A binder at this site had to cover a helical patch of leucine and alanine while accommodating the aspartate, glutamate and arginine side chains around it. The target was a DsbA family protein from Streptomyces, and the binder was a 70-residue minibinder. All structures and effects on binding described here came from computation, not measurement.

Target sequence: MDNTHPPVTLDVWCELQCPDCHRSVSDLRALRERYGDALEIRLRHFPLDKHKHAYAAAQAFEEAYEQGRGDAYAEAVLARTAELGERGEELLVEVAGELGLDSGEVESALIDGRHLLAVDADQAEGRAIGVTGTPTYVIDGERLDGGKSQEGLRERVEEITDRLLAS

Starting binder: SDAYEFRILAKVVEYEKRFREFARNADDLEAALNEFYREAYGRANDEEREALDVMYRYALEFVRRRRAAQ

The predicted pose of the binder on its target:
């Protein structure tokens, strides 16, 4: 009986060339299944300097999100981080096509930079709240670093979510 | 500082949204951007002017890249 409460928000600070972010996908799916609309999971962009295509991947994600398939797009790209490192924007456009998106519009978005401000704004917010690597989970103002180890992170998110929904 | 940069970029996002609304029917996006910038700048305090200058750079690059793609 939680439709009288605002949903709990989990921010996942992530970048799509990061293998550690790929390892979080199964936990995020499990959280979505468990909590449904009571938990809003938001991908927050934190491109790492060491990953050449992180900025392009974030912008392509934003376009895919506008087309209604952001979660599917992020998961598909994260499953291919080594390939992204090698192929860059070619892969990003190809994945969009494989998902049935308007891949021409994804390519256009990468060319005209329409989403770059949104990516830079996320990164600035991440830095301001202490994000230093990916993935980093933020829930109820608590920052949970998943870059070193992801063991126990899902359980901690569940513990916090359950506490917030019971109050 | 990181907190200051975030505060500025949050204002930049707000101005970019307002520009998009202002220009939704514009034939010449660069002319619309210049008009929006001039009017907003005239009403703005120092922090807002810093955000407007940043917004202008992002929006101008977008407008010019879109034009080149035509």
């Amino acid at each position: 009986m939680d439709n009288t409460h605002p949903p709990v928000t989990l921010d996942v600070w992530c970048e799509l060339q990061c293998p550690d972010c790929h390892r979080s996908v199964s936990d995020l799916r499990a959280l979505r299944e468990r909590y449904g609309d009571a938990l809003e999971i938001r991908l927050r962009h934190f491109p790492l300097d060491k990953h050449k295509h992180a900025y392009a991947a974030a912008q392509a994600f934003e376009e895919a999100y506008e087309q209604g398939r952001g979660d599917a797009y992020a998961e598909a790209v994260l499953a291919r981080t080594a390939e992204l490192g090698e192929r860059g924007e070619e892969l990003l456009v190809e994945v969009a096509g494989e998902l049935g998106l308007d891949s021409g519009e994804v390519e256009s978005a990468l060319i005209d930079g329409r989403h770059l401000l949104a990516v830079d704004a996320d990164q600035a917010e991440g830095r301001a709240i202490g994000v230093t690597g990916t993935p980093t989970y933020v829930i109820d103002g608590e920052r949970l670093d998943g870059g070193k180890s992801q063991e126990g992170l899902r359980e901690r998110v569940e513990e916090i979510t359950d506490r917030l929904l019971a109050s | 500082s990181d907190a200051y940069e975030f505060r500025i970029l949050a204002k930049v996002v707000e101005y970019e949204k307002r520009f998009r609304e202002f220009a939704r029917n514009a034939d010449d996006l660069e002319a619309a951007l210049n008009e929006f910038y001039r009017e907003a700048y005239g009403r703005a305090n120092d922090e807002e002017r810093e955000a407007l200058d940043v917004m202008y750079r992002y929006a101008l690059e977008f407008v010019r890249r879109r034009r080149a793609a035509q």

In the starting model, binder helix 1 lay along the target from L117 to A128, and helix 3 met the stretch from I111 to D120. Each design carried replacements in the binder and was compared with its parent, the best sequence up to that point.

Given V13->L, the binder was predicted to bind the target worse. On helix 1, valine had rested against target L117, and leucine reached target A121 as well. However, binder Y58 lost its packing against target D120, suggesting that the extra bulk disturbed the neighbouring fit.

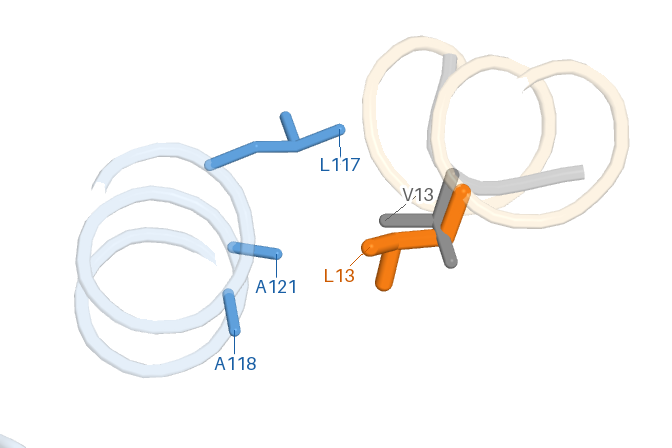
V13->L beside target L117, A118 and A121, with the old side chain in gray, the new one in orange and target residues in blue. Throughout, dashed lines are the polar contacts of just the one model drawn; the description keeps to bonds found in a majority of the models.

Grafting R20->N and R66->P onto the parent greatly loosened its modelled grip. Binder R20 had made no steady contact, and R66 had sat near the like charge of target R114. The variant could not be placed reliably. Proline may have disrupted helix 3, although its effect was not isolated.

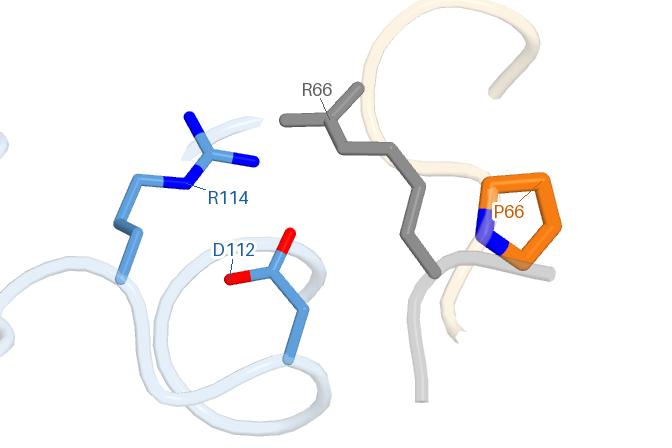
R66->P laid onto the parent's pose, with target D112 and R114.

With A3->E engineered in, the binder became a tighter predicted partner, and this design became the parent. Both side chains, near the start of helix 1, only grazed target A128, so the contacts did not explain the gain. Glutamate may have suited the partial positive charge at the helix's N-terminus.

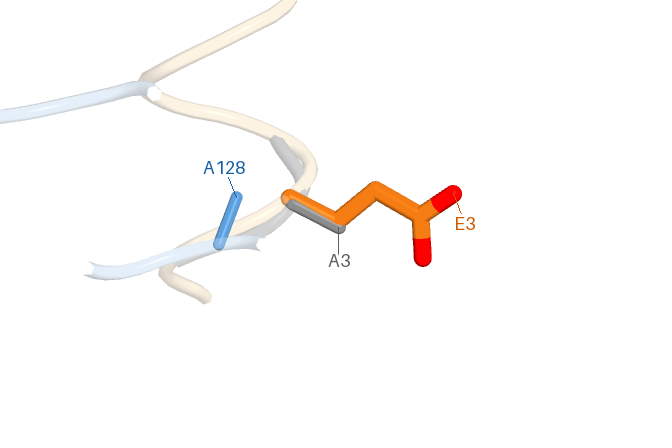
A3->E beside target A128.

Introducing Y4->H left computed binding essentially intact. Neither ring at this helix 1 position made steady contact with the target. Binder E5 gained a contact with target A124, without evident benefit, and tyrosine was retained.

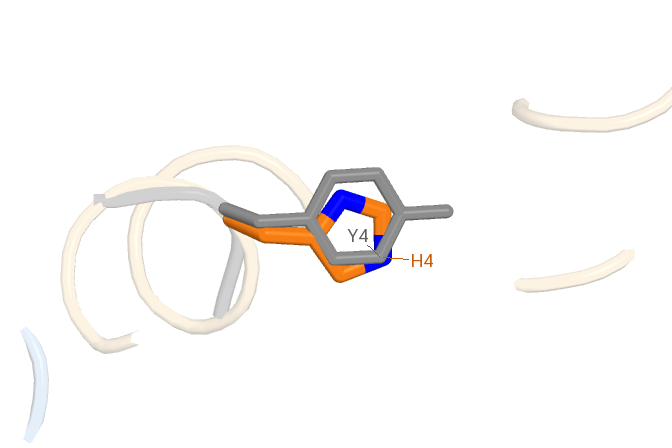
Y4->H, with no target residue close enough to be drawn.

The F62->L variant's predicted affinity decreased sharply. The phenyl ring on helix 3 had lain against target D112 and R114, whereas leucine gave no dependable bound arrangement. Its shape may have covered these residues poorly in this parent.

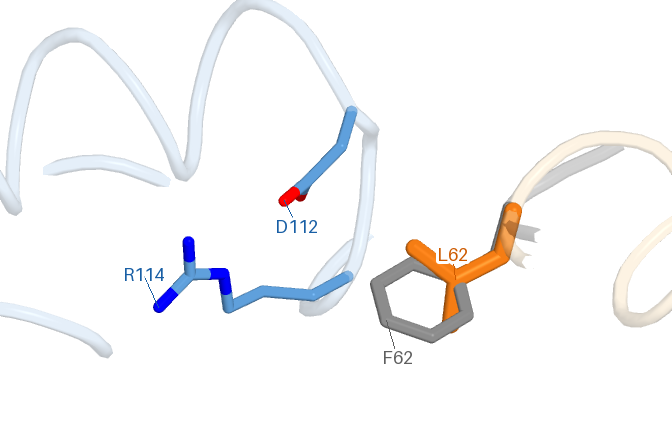
F62->L beside target D112 and R114.

Given F6->I and V12->R, the binder was expected to bind far worse. On helix 1, F6 had covered target A124, E125 and A128, and V12 had touched target L117. The new complex was too uncertain to assign contacts. A charge beside that leucine was a plausible cost, but could not be separated from the loss of the ring.

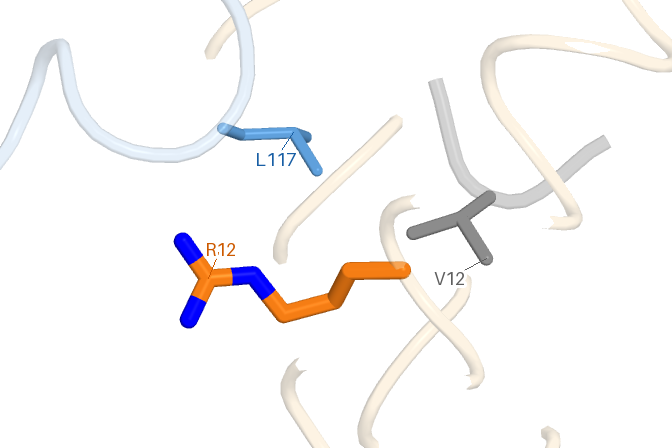
V12->R beside target L117.

Grafting V12->M onto the parent left its modelled grip about the same. Methionine kept the contact with target L117. Binder F6 traded target A124 for I129 and binder L9 gained target A124 and E125, while binder D2 and V13 lost target R127 and L117, respectively. These shifts may have offset one another.

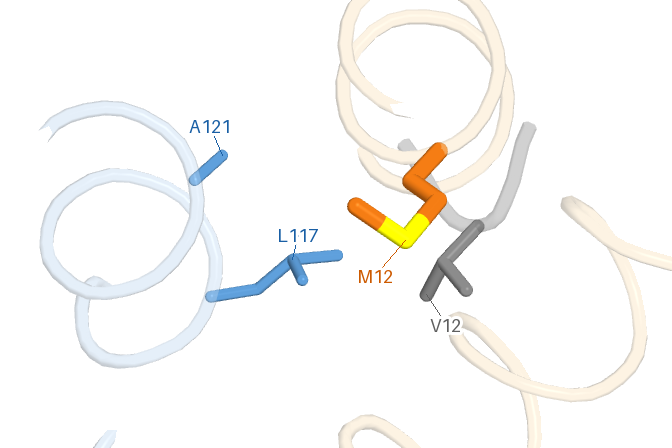
V12->M beside target L117 and A121.

With F62->K engineered in, the binder became a much looser predicted partner. The ring's packing against target D112 and R114 gave way to an uncertain placement. Lysine could in principle have paired with the aspartate, but probably supplied too little nonpolar cover and an unwelcome charge near the arginine.

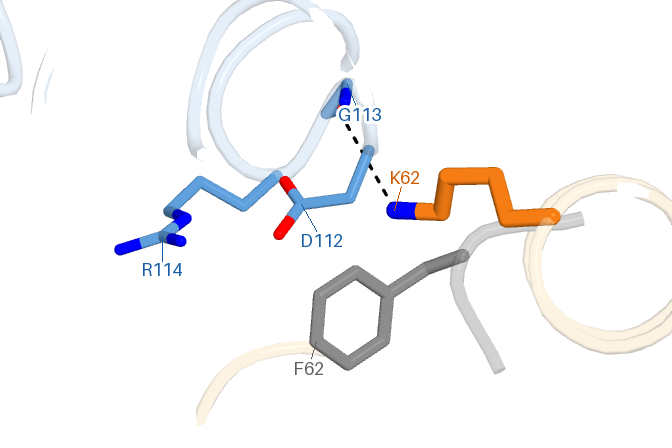
F62->K beside target D112, G113 and R114.

Introducing V12->A and R57->G greatly raised predicted binding, and both were carried forward with A3->E. Alanine still touched target L117, while position 57 on helix 3 had no steady contact before or after. Binder R20 gained a hydrogen bond to the backbone of target R114. The smaller residue at position 12 may have let helix 1 settle closer, but neither replacement was tested alone.

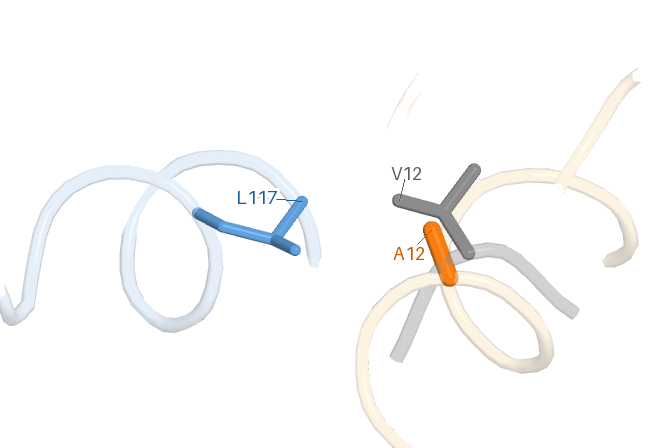
V12->A beside target L117.

The D2->S variant's computed affinity was maintained. At the start of helix 1, aspartate had rested on target R127 and A128, whereas serine only brushed these and A124. Packing at this edge therefore seemed to contribute little.

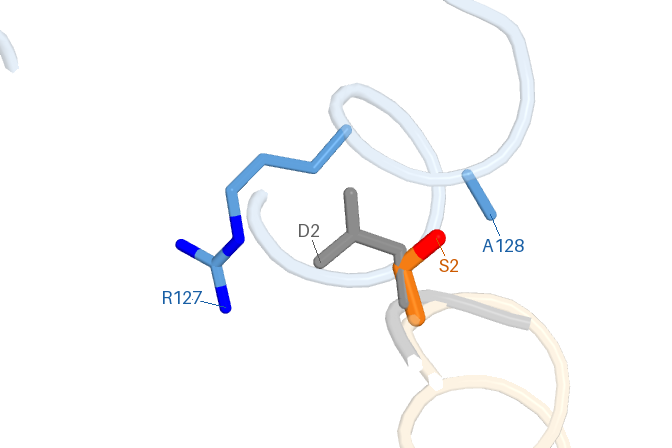
D2->S beside target R127 and A128.

Given F6->Q, the binder was predicted to bind about as well as the parent. Glutamine covered the same target residues as phenylalanine, A124, E125 and A128. This partly polar patch apparently accepted a neutral side chain of similar reach in place of a ring.

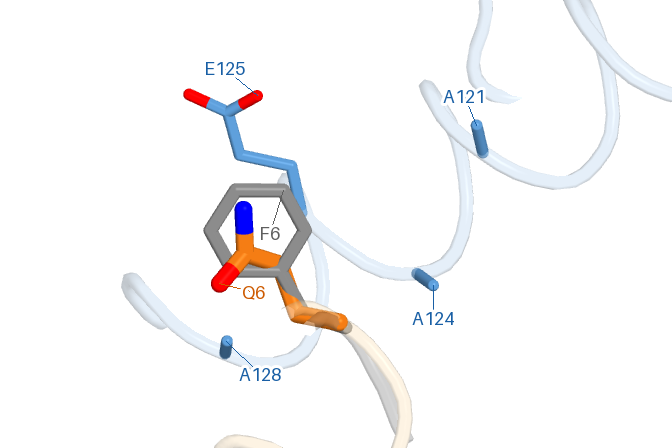
F6->Q beside target A121, A124, E125 and A128.

Grafting R20->Q and F62->W onto the parent left its modelled grip largely unchanged. Glutamine lost the hydrogen bond to the backbone of target R114. Tryptophan kept target D112 and R114 and added G113, while binder R66 gained packing against target D112. Either the gains balanced the loss, or neither mattered much.

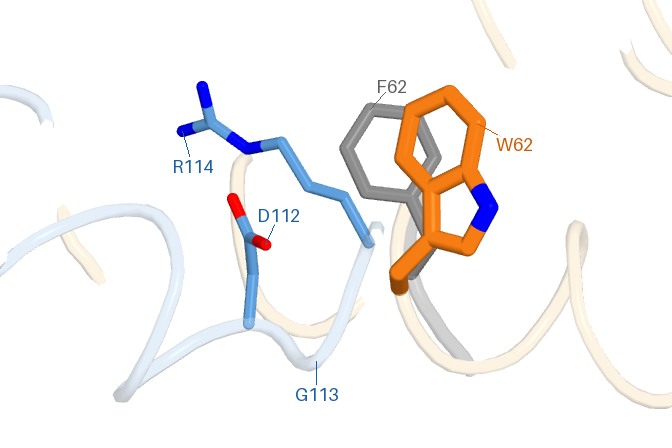
F62->W beside target D112, G113 and R114.

With A12->K and F62->W engineered in, the binder became a far looser predicted partner. Lysine still met target L117, and tryptophan again added target G113. Along helix 1, D2 lost target R127 and A128, F6 traded target A124 for I129, and L9 gained target A124 and E125. Because tryptophan had been tolerated in the preceding design, the charge beside the leucine was the likelier cause.

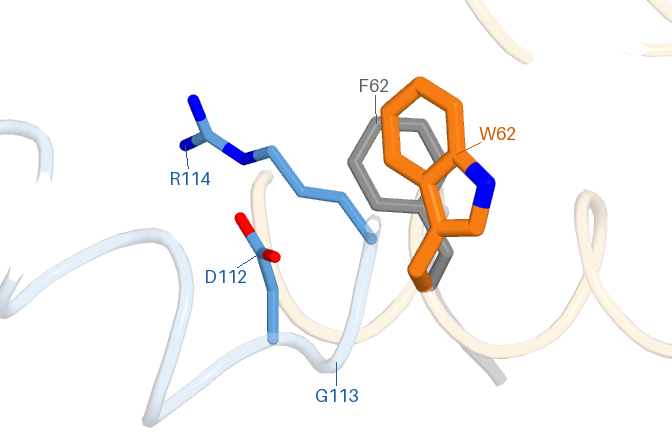
F62->W with target D112, G113 and R114.

Introducing L9->F and F62->I left computed binding about level. On helix 1, L9 had touched target A121, and phenylalanine extended to target L117, D120 and A124 as well. Isoleucine held target D112 and R114 and added G113. Binder R66 gained packing against target D112, while binder F6 lost target A124. The contrast with F62->L could have reflected side-chain shape, the newer parent or compensation from position 9.

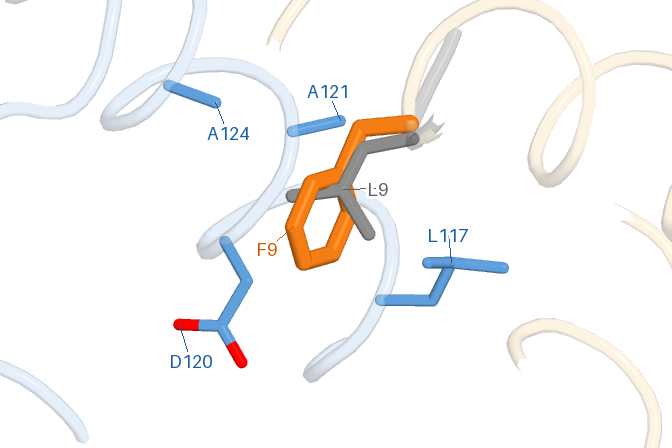
L9->F beside target L117, D120, A121 and A124.

The predicted affinity of the variant with F6->D and L9->K decreased steeply. Aspartate kept target E125 and A128 but lost A124, and brought a negative charge close to that glutamate. Lysine lay against target D120 and A121, near the positive charge of target R127. Repulsion at either position could have been responsible.

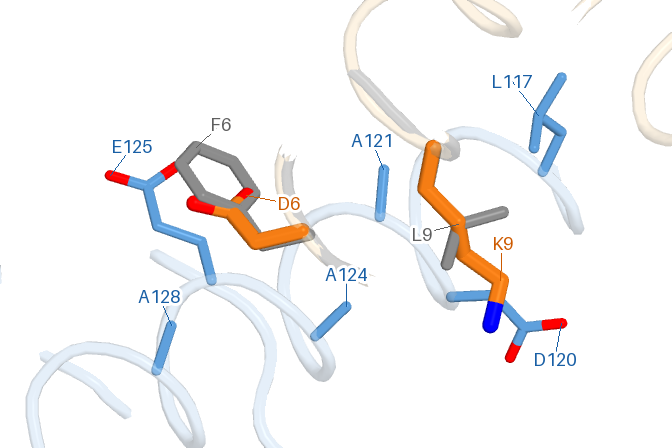
F6->D and L9->K beside target L117, D120, A121, A124, E125 and A128.

Given F62->M, the binder was expected to bind much as before. Methionine preserved the contacts with target D112 and R114, and binder R20 gained a salt bridge to target E66. A flexible nonpolar chain could apparently stand in for the ring, at least in this parent.

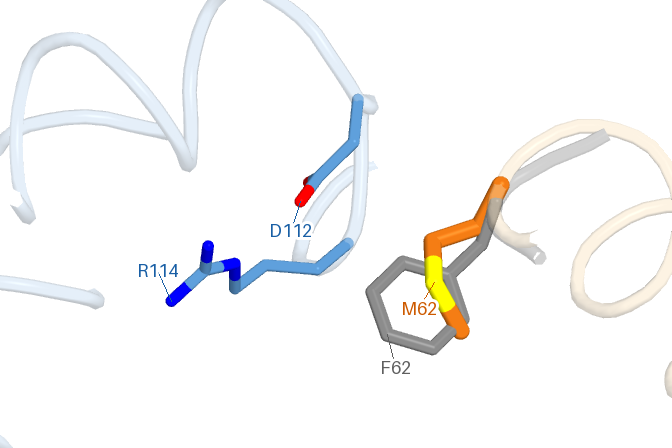
F62->M beside target D112 and R114.

Grafting L9->N and Y58->F onto the parent severely loosened its modelled grip. Binder L9 had touched target A121, while Y58 on helix 3 had lain against target L116 and L117 and hydrogen-bonded to D120. No reliable complex emerged. Phenylalanine lacked the hydroxyl for that bond, and asparagine put a polar group at a nonpolar contact, so either may have contributed.

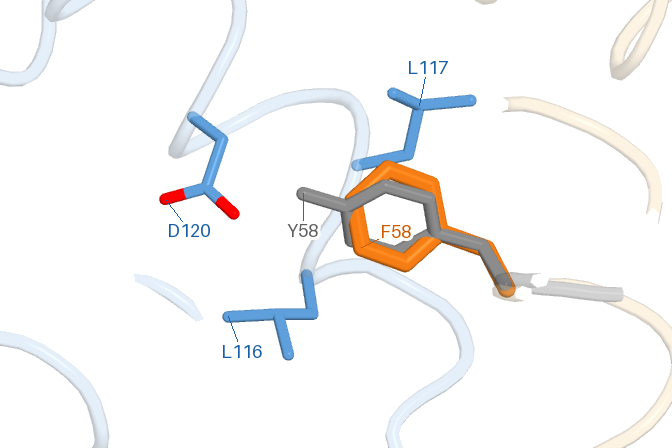
Y58->F laid onto the parent's pose, with target L116, L117 and D120.

With L9->A engineered in, the binder was predicted to be an essentially unchanged partner. Alanine touched target A121 just as leucine had. This suggested that any harm from lysine or asparagine here had arisen from polarity rather than size.

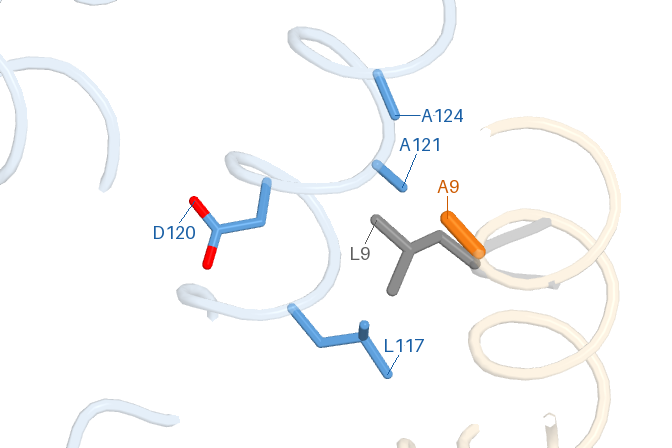
L9->A beside target L117, D120, A121 and A124.

Introducing E61->R and A69->L left predicted binding about the same. On helix 3, glutamate had grazed target D112, and arginine only brushed target D112 and L116. Leucine reached target S108 and I111, where alanine had made no steady contact, but the pair brought no net benefit.

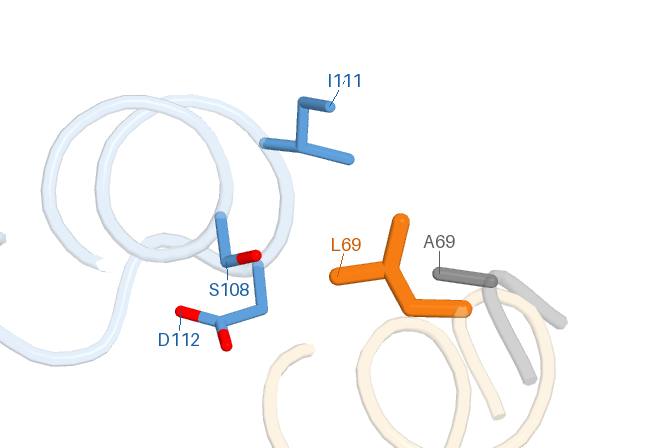
A69->L beside target S108, I111 and D112.

The best design of the series carried A3->E, V12->A and R57->G. It was predicted to bind far better than the starting binder, and its interface was modelled with confidence.

Final binder: SDEYEFRILAKAVEYEKRFREFARNADDLEAALNEFYREAYGRANDEEREALDVMYGYALEFVRRRRAAQ

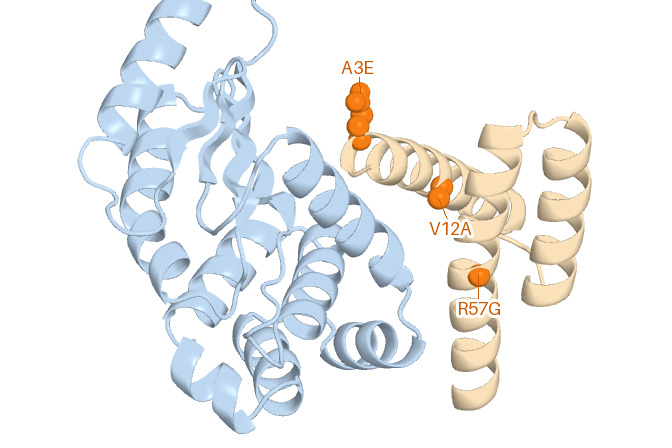
The final complex, with the target in pale blue, the binder in pale orange and the side chains that differ from the start as orange spheres.

Overall, the predictions favored a compact nonpolar face on binder helix 1 against target L117 and A121. Valine was preferred to leucine at position 13, and position 9 accepted nonpolar residues of several sizes. Alanine at position 12 was favored together with glycine at 57, as was glutamate at position 3, on the edge of the interface. Position 6 accepted phenylalanine or glutamine over target A124, E125 and A128. At either end of this face, binder E5 paired with target R127, and binder R20 made a possibly dispensable hydrogen bond to the backbone of target R114.

On helix 3, the predictions favored keeping Y58, with its ring against target L116 and L117 and its hydrogen bond to target D120. Position 62 was suited by phenylalanine or methionine against target D112 and R114, and tolerated tryptophan or isoleucine in paired replacements, whereas leucine and lysine fared badly in an earlier parent. On evidence from paired replacements only, the predictions also argued against positive charge at position 12, aspartate or isoleucine at 6, polar residues at 9 and proline at 66. Extra contacts alone did not reliably improve predicted binding.